Target, a DUF4287 domain-containing protein from Actinomycetes: MSFQAYLDNIETKTGRTPRQLIDEATEQGFDEKTKAGEILTWLSDAYGLGKGHGMAIVHVLKNGDRVGTEPEPLWLDGKASKPGR

Starting design, an 88-residue minibinder: KKKKKKKKKKKLSKKELYLLLEEELKEMYELIEEFEEMGAGFISKEDIEEFERLMDKYGEVLVFVDDEEYEKKYLEVFIKMIAALNSP

The two are predicted to dock like this:
């Protein structure tokens, strides 16, 4: 299971794209300096995400659309739009 | 200066919380080593659920510790697990 597959599962579980979750987190006042536990608690309370899936969102919020082990940027704008240009 | 004694030991001290984080990290890295040894084709759903369970345990303790280094370790172990799940 890739990082992208984790993000796709998050969208399935929450009804939100990763970008939407990041935007909502930013509206809460969270940023790359916010403690991961605080973000994870919010994701769990608001969306019922387990901490394992929540860590994928934390990673993107703190580090952007890059994963050190993957050659391609992550797609944040939803599964339906994935074949975008 | 330390005249008062603790009457309640129900709550974990910060030192105990750090020990829990270290123990949980150890368990997660041991599981990652198993995944790397097995190869992605042999990793079961039960194994993935075990990792997710360990992640939840760490996250619950991390909330109380609020430590940047252990937050980084949390992200690191998560990324390493994802890499192990994708190994050929």
């Amino acid at each position: 299971m890739s990082f992208q597959a984790y993000l796709d599962n998050i969208e399935t579980k929450t009804g939100r794209t990763p970008r939407q979750l990041i935007d909502e987190a930013t509206e809460q006042g969270f940023d790359e300096k916010t403690k991961a536990g605080e973000i994870l608690t919010w994701l769990s309370d608001a969306y019922g995400l387990g901490k394992g899936h929540g860590m994928a969102i934390v990673h993107v919020l703190k580090n952007g659309d890059r994963v050190g082990t993957e050659p391609e940027p992550l797609w944040l704008d939803g599964k339906a739009s994935k074949p975008g240009r | 200066k330390k005249k008062k004694k603790k009457k309640k030991k129900k709550k974990l001290s910060k030192k105990e919380l750090y020990l829990l984080l270290e123990e949980e990290l150890k368990e997660m890295y041991e599981l990652i080593e198993e995944f790397e040894e097995m190869g992605a084709g042999f990793i079961s759903k039960e194994d993935i659920e075990e990792f997710e369970r360990l992640m939840d345990k760490y996250g619950e303790v991390l909330v109380f510790v609020d430590d940047e280094e252990y937050e980084k370790k949390y992200l690191e172990v998560f990324i390493k697990m994802i890499a192990a799940l994708n190994s050929p």

The site was largely helical. Target residues F3, Y6, L40, M55, A56 and H59 offered surface for nonpolar side chains, while K35, K51, K62 and exposed backbone around A36 offered polar partners. The binder faced this site with its second and third helices and the loop between them. All structures and binding effects described here were computed, and none was measured in a laboratory.

## Candidate 1: Y74K and F78L

Together, Y74K and F78L were predicted to weaken binding severely. In the starting design's third helix, Y74 lay against target L40 and M55, and F78 against target F3, Y6, M55 and A56. The candidate could not be placed reliably. Losing two rings and bringing a charge to a nonpolar patch may explain this, but the swaps' effects could not be separated.

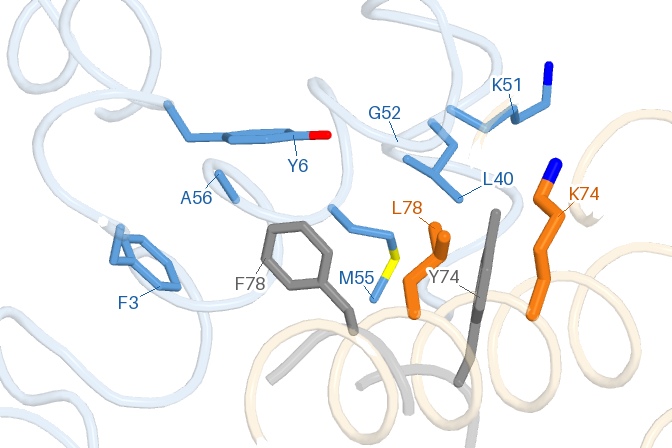
Y74K and F78L overlaid on the starting pose near target F3, Y6, L40 and M55, with old side chains gray, new ones orange and target residues blue. Throughout, dashed lines are the polar contacts of just the one model drawn; the text follows the consensus of the predictions, so the two can differ.

## Candidate 2: L62F

With L62F, in the second helix, predicted affinity was higher. Leucine had only grazed target A36 and G37, whereas phenylalanine rested against A36 and L40, suggesting that the ring filled spare room. Binder V63 also reached target L40 and K51, and binder D66 hydrogen-bonded to the target G37 backbone, although a few contacts elsewhere lapsed. This candidate became the current lead.

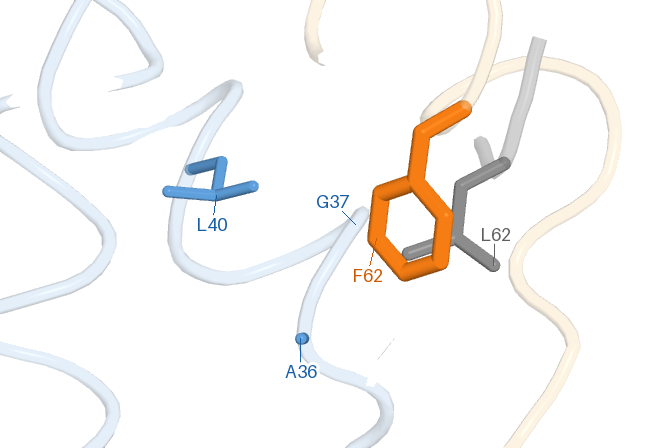
L62F beside target A36, G37 and L40.

## Candidate 3: E52L

E52L ranked worse than the current lead and was dropped. This second-helix glutamate had only skimmed target Y6 and H53, while leucine settled against Y6. The added contact did not explain the result, though the position may suit a polar side chain.

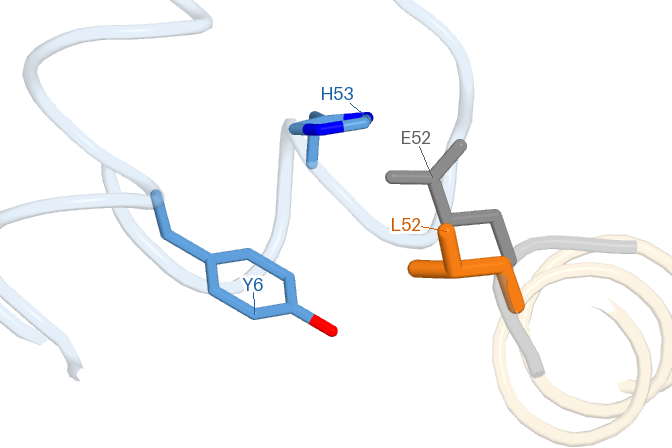
E52L with target Y6 and H53.

## Candidate 4: D66G

The loop swap D66G was predicted to weaken binding and was not kept. Aspartate had touched target K35 and G37 and hydrogen-bonded to the backbone of A36 and G37. Glycine held no lasting contact, so the loop probably lost a polar anchor and may also have become more flexible.

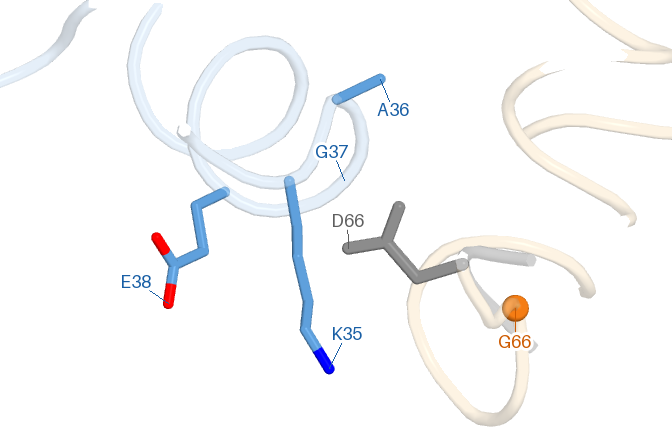
D66G next to target K35, A36, G37 and E38.

## Candidate 5: I82T

I82T left predicted affinity about the same, and the current lead stood. Late in the third helix, isoleucine had met target M1 and S2, while threonine met S2 and F3. The smaller, more polar residue apparently traded one contact for a comparable one.

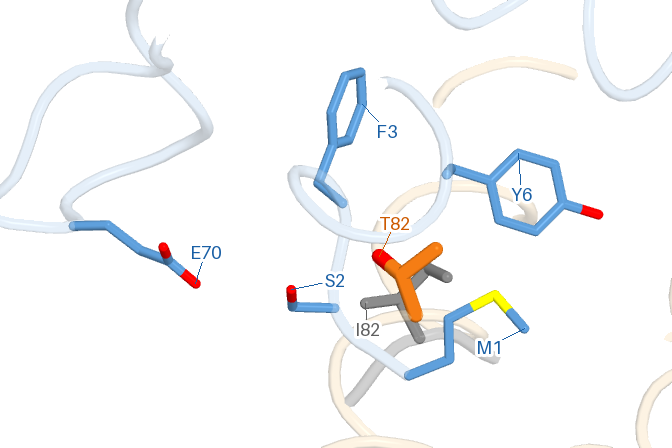
I82T near target M1, S2, F3 and Y6.

## Candidate 6: Y74L

The Y74L candidate was predicted to bind far more weakly and was discarded. Tyrosine had leaned on target M55, but leucine made no consistent contact. Binder V63 also lost target L40 and K51, and binder D66 its bond to the target G37 backbone. Despite some gains elsewhere, hydrophobicity alone seemed insufficient without the ring's reach.

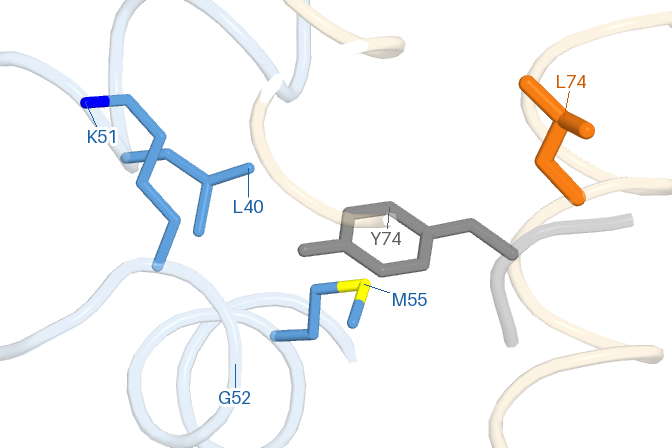
Y74L among target L40, K51, G52 and M55.

## Candidate 7: F51V

F51V ranked level with the current lead and was not adopted. Neither residue at this second-helix position held a persistent target contact in this comparison, which probably explains why the ring could be spared.

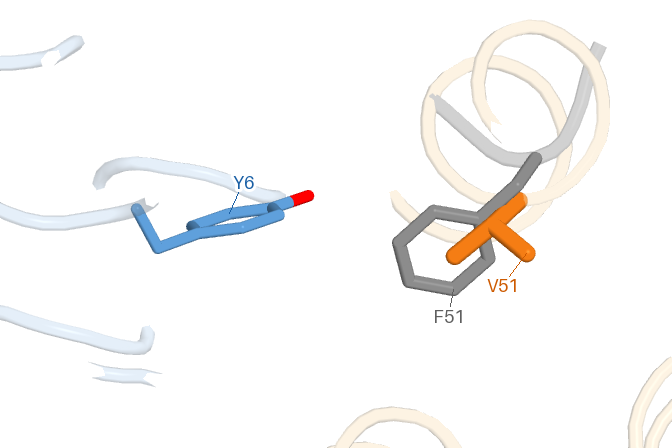
F51V and target Y6.

## Candidate 8: L85V

Predicted affinity hardly moved with L85V, so leucine stayed. Near the binder's C-terminus, it had touched target M1, which the shorter valine no longer reliably reached. That peripheral contact appeared to contribute little.

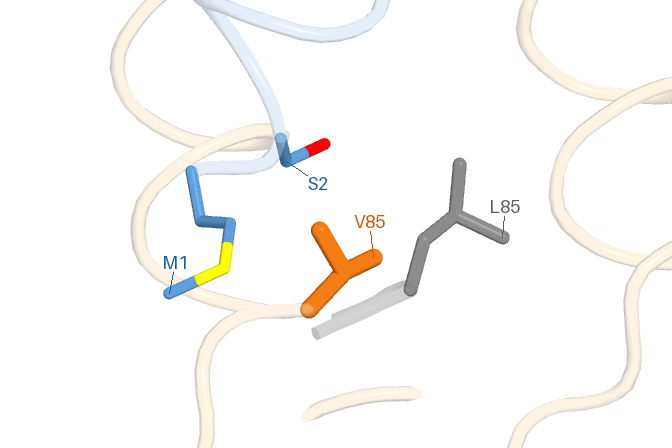
L85V beside target M1 and S2.

## Candidate 9: E60D

E60D made no appreciable difference to predicted binding, and the current lead was retained. This second-helix glutamate had lain alongside target K51 and formed a salt bridge with it. The shorter aspartate kept only the salt bridge, suggesting that the extra length mattered little.

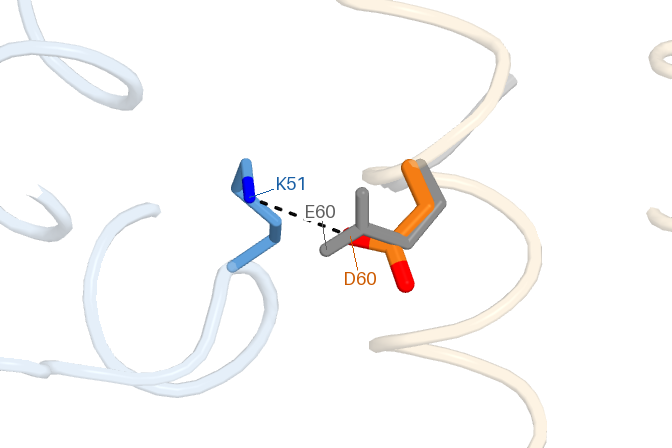
E60D opposite target K51.

## Candidate 10: F62A

Predicted affinity was much lower with F62A, which was rejected. Alanine gave up the ring's contacts with target A36 and L40, and the binder V63 and D66 contacts that had arrived with phenylalanine vanished too. New polar contacts elsewhere did not compensate. Together with the leucine comparison, this suggested that bulk here helped seat the neighboring residues.

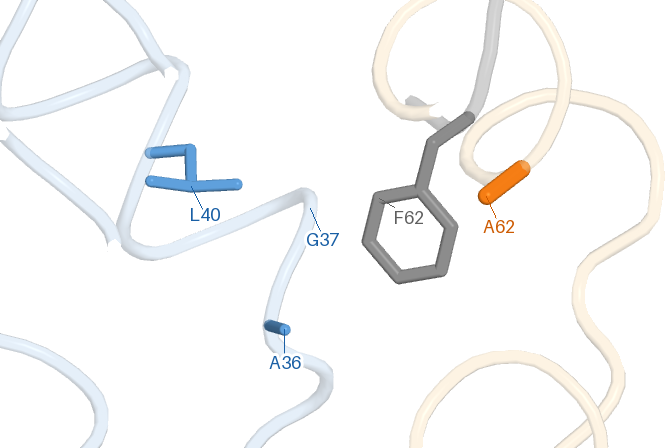
F62A facing target A36, G37 and L40.

## Candidate 11: I79T

I79T ranked worse, so isoleucine remained. From the third helix it had formed a nonpolar contact with target V67, which threonine failed to sustain. The smaller, hydroxyl-bearing side chain was probably a poorer partner for valine.

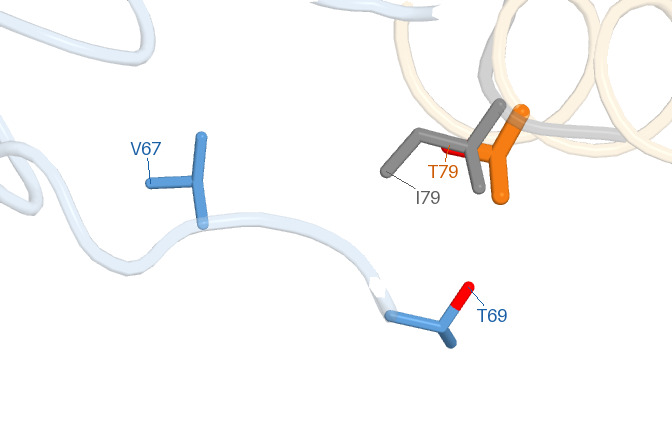
I79T near target V67 and T69.

## Candidate 12: F78M

F78M was predicted to strengthen binding and became the current lead. Phenylalanine had contacted target F3, Y6 and A56; methionine kept these and added target M55. Its flexible chain may have fitted this hydrophobic patch better than a rigid ring. Binder L85 also gained a backbone-to-backbone hydrogen bond with target M1.

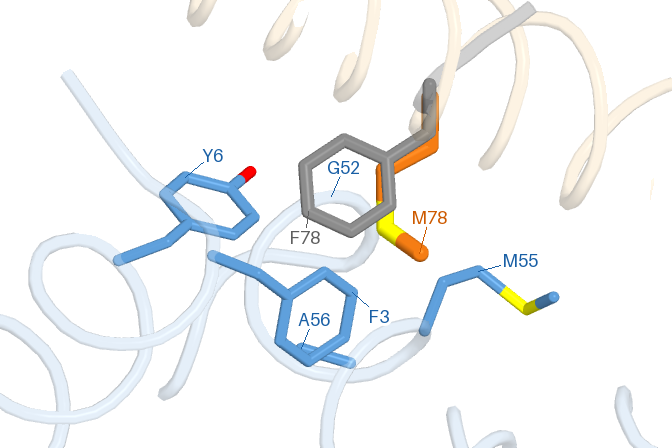
F78M among target F3, Y6, G52, M55 and A56.

## Candidate 13: F51Y and E60L

Combining F51Y and E60L gave a candidate that ranked far worse and was set aside. In the current lead, binder F51 now touched target M1 and Y6, and binder E60 paired with target K51. No dependable binding arrangement emerged after the swaps. Leucine could not form the salt bridge, and tyrosine's hydroxyl may have fitted poorly, but neither could be singled out.

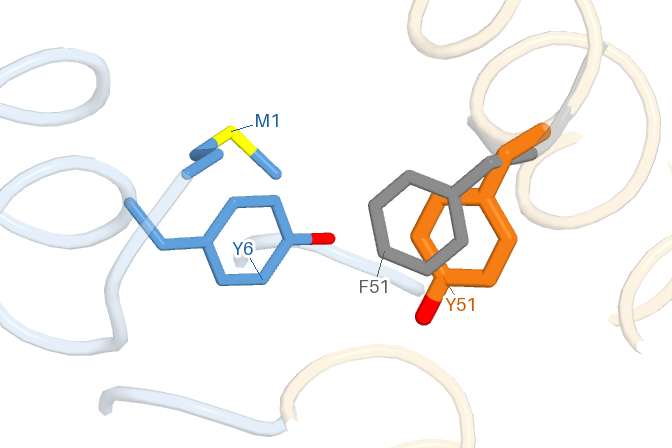
F51Y overlaid on the current lead's pose, near target M1 and Y6.

## Candidate 14: E60D

E60D, now in the design carrying M78, left predicted affinity essentially unchanged and was not kept. Aspartate again preserved the salt bridge to target K51 while losing glutamate's additional side-chain contact, so either acid appeared adequate.

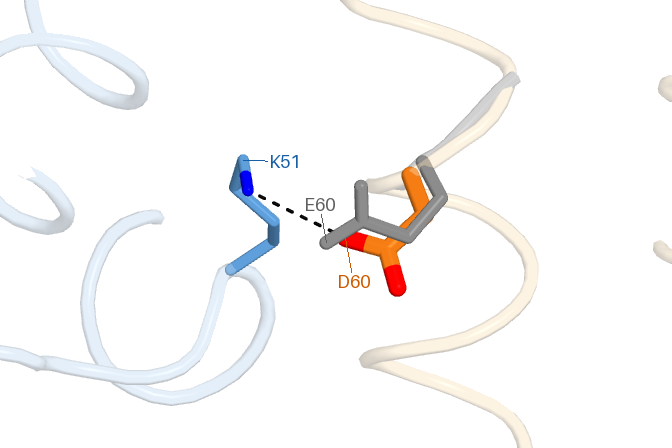
E60D alongside target K51.

## Candidate 15: K80E and I82F

With K80E and I82F, the binder was predicted to bind more tightly, and both were carried forward. Position 80, in the third helix, had no sustained target contact with either charge. Binder F82 met the same target residues as I82 in the current lead: M1, S2, F3 and Y6. Meanwhile, binder M78 lost target Y6 and binder L85 lost target M1. The larger ring or the charge reversal may have helped, but the contacts did not show which.

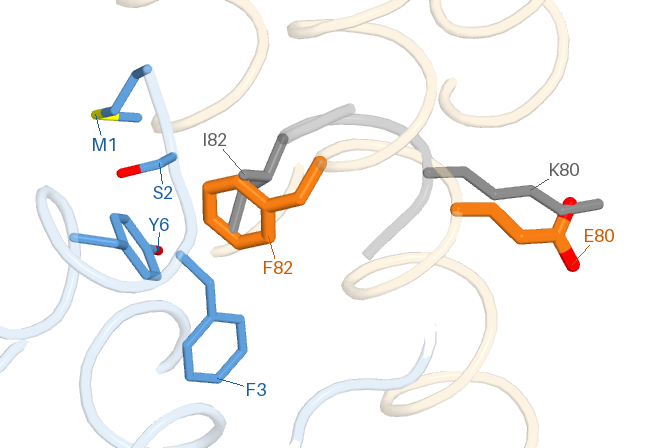
K80E and I82F, with target M1, S2, F3 and Y6.

## Candidate 16: I79L

I79L was predicted to weaken binding and was not retained. Leucine touched target F3 in place of V67. Elsewhere, binder Y74 gained a hydrogen bond to the target K51 backbone and binder L85 regained target M1, while binder D66 lost a bond to the target E38 backbone. Since threonine had also lost V67, isoleucine's particular shape seemed to matter.

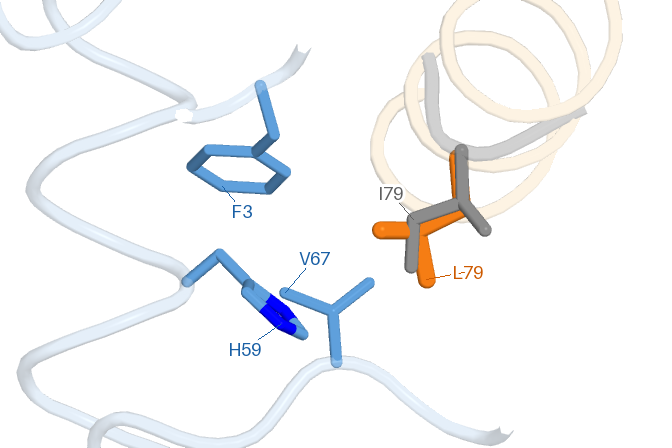
I79L among target F3, H59 and V67.

## Final design

The best design was candidate 15, which carried L62F, F78M, K80E and I82F. It ranked far better than the starting design, and its interface was predicted with confidence.

Final sequence: KKKKKKKKKKKLSKKELYLLLEEELKEMYELIEEFEEMGAGFISKEDIEEFERLMDKYGEVFVFVDDEEYEKKYLEVMIEMFAALNSP

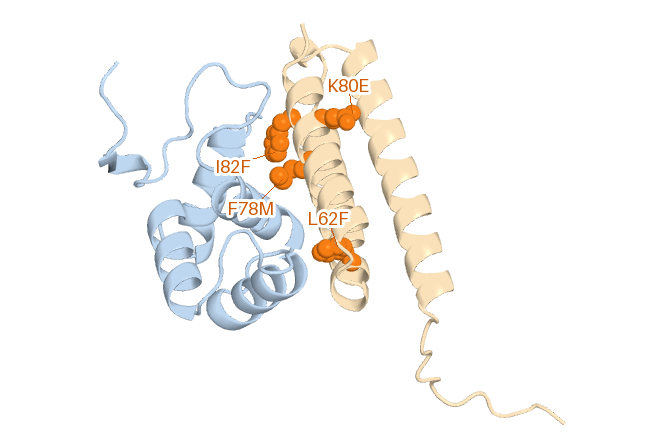
The final complex, with the target pale blue, the binder pale orange and side chains that differ from the start as orange spheres.

## What the target wants from a binder

The predictions favored well-fitted hydrophobic side chains: phenylalanine at binder position 62 against target A36 and L40, tyrosine at 74 against target M55, methionine at 78 against target F3, M55 and A56, and isoleucine at 79 against target V67. Phenylalanine at 82 covered the target's N-terminal residues, though it was tested only alongside K80E.

Among the binder's polar positions, the predictions favored aspartate at 66, bonded to the target backbone around G37, and accepted either acid at 60 opposite target K51. Binder D56 and E71 also made polar contacts but were never varied. Smaller residues were tolerated at 51, 82 and 85 in the designs where they were tried.

The predictions argued most strongly against shrinking binder residues 62 or 74, and against the pairs Y74K with F78L and F51Y with E60L. They also disfavored glycine at 66, threonine or leucine at 79, and leucine at 52.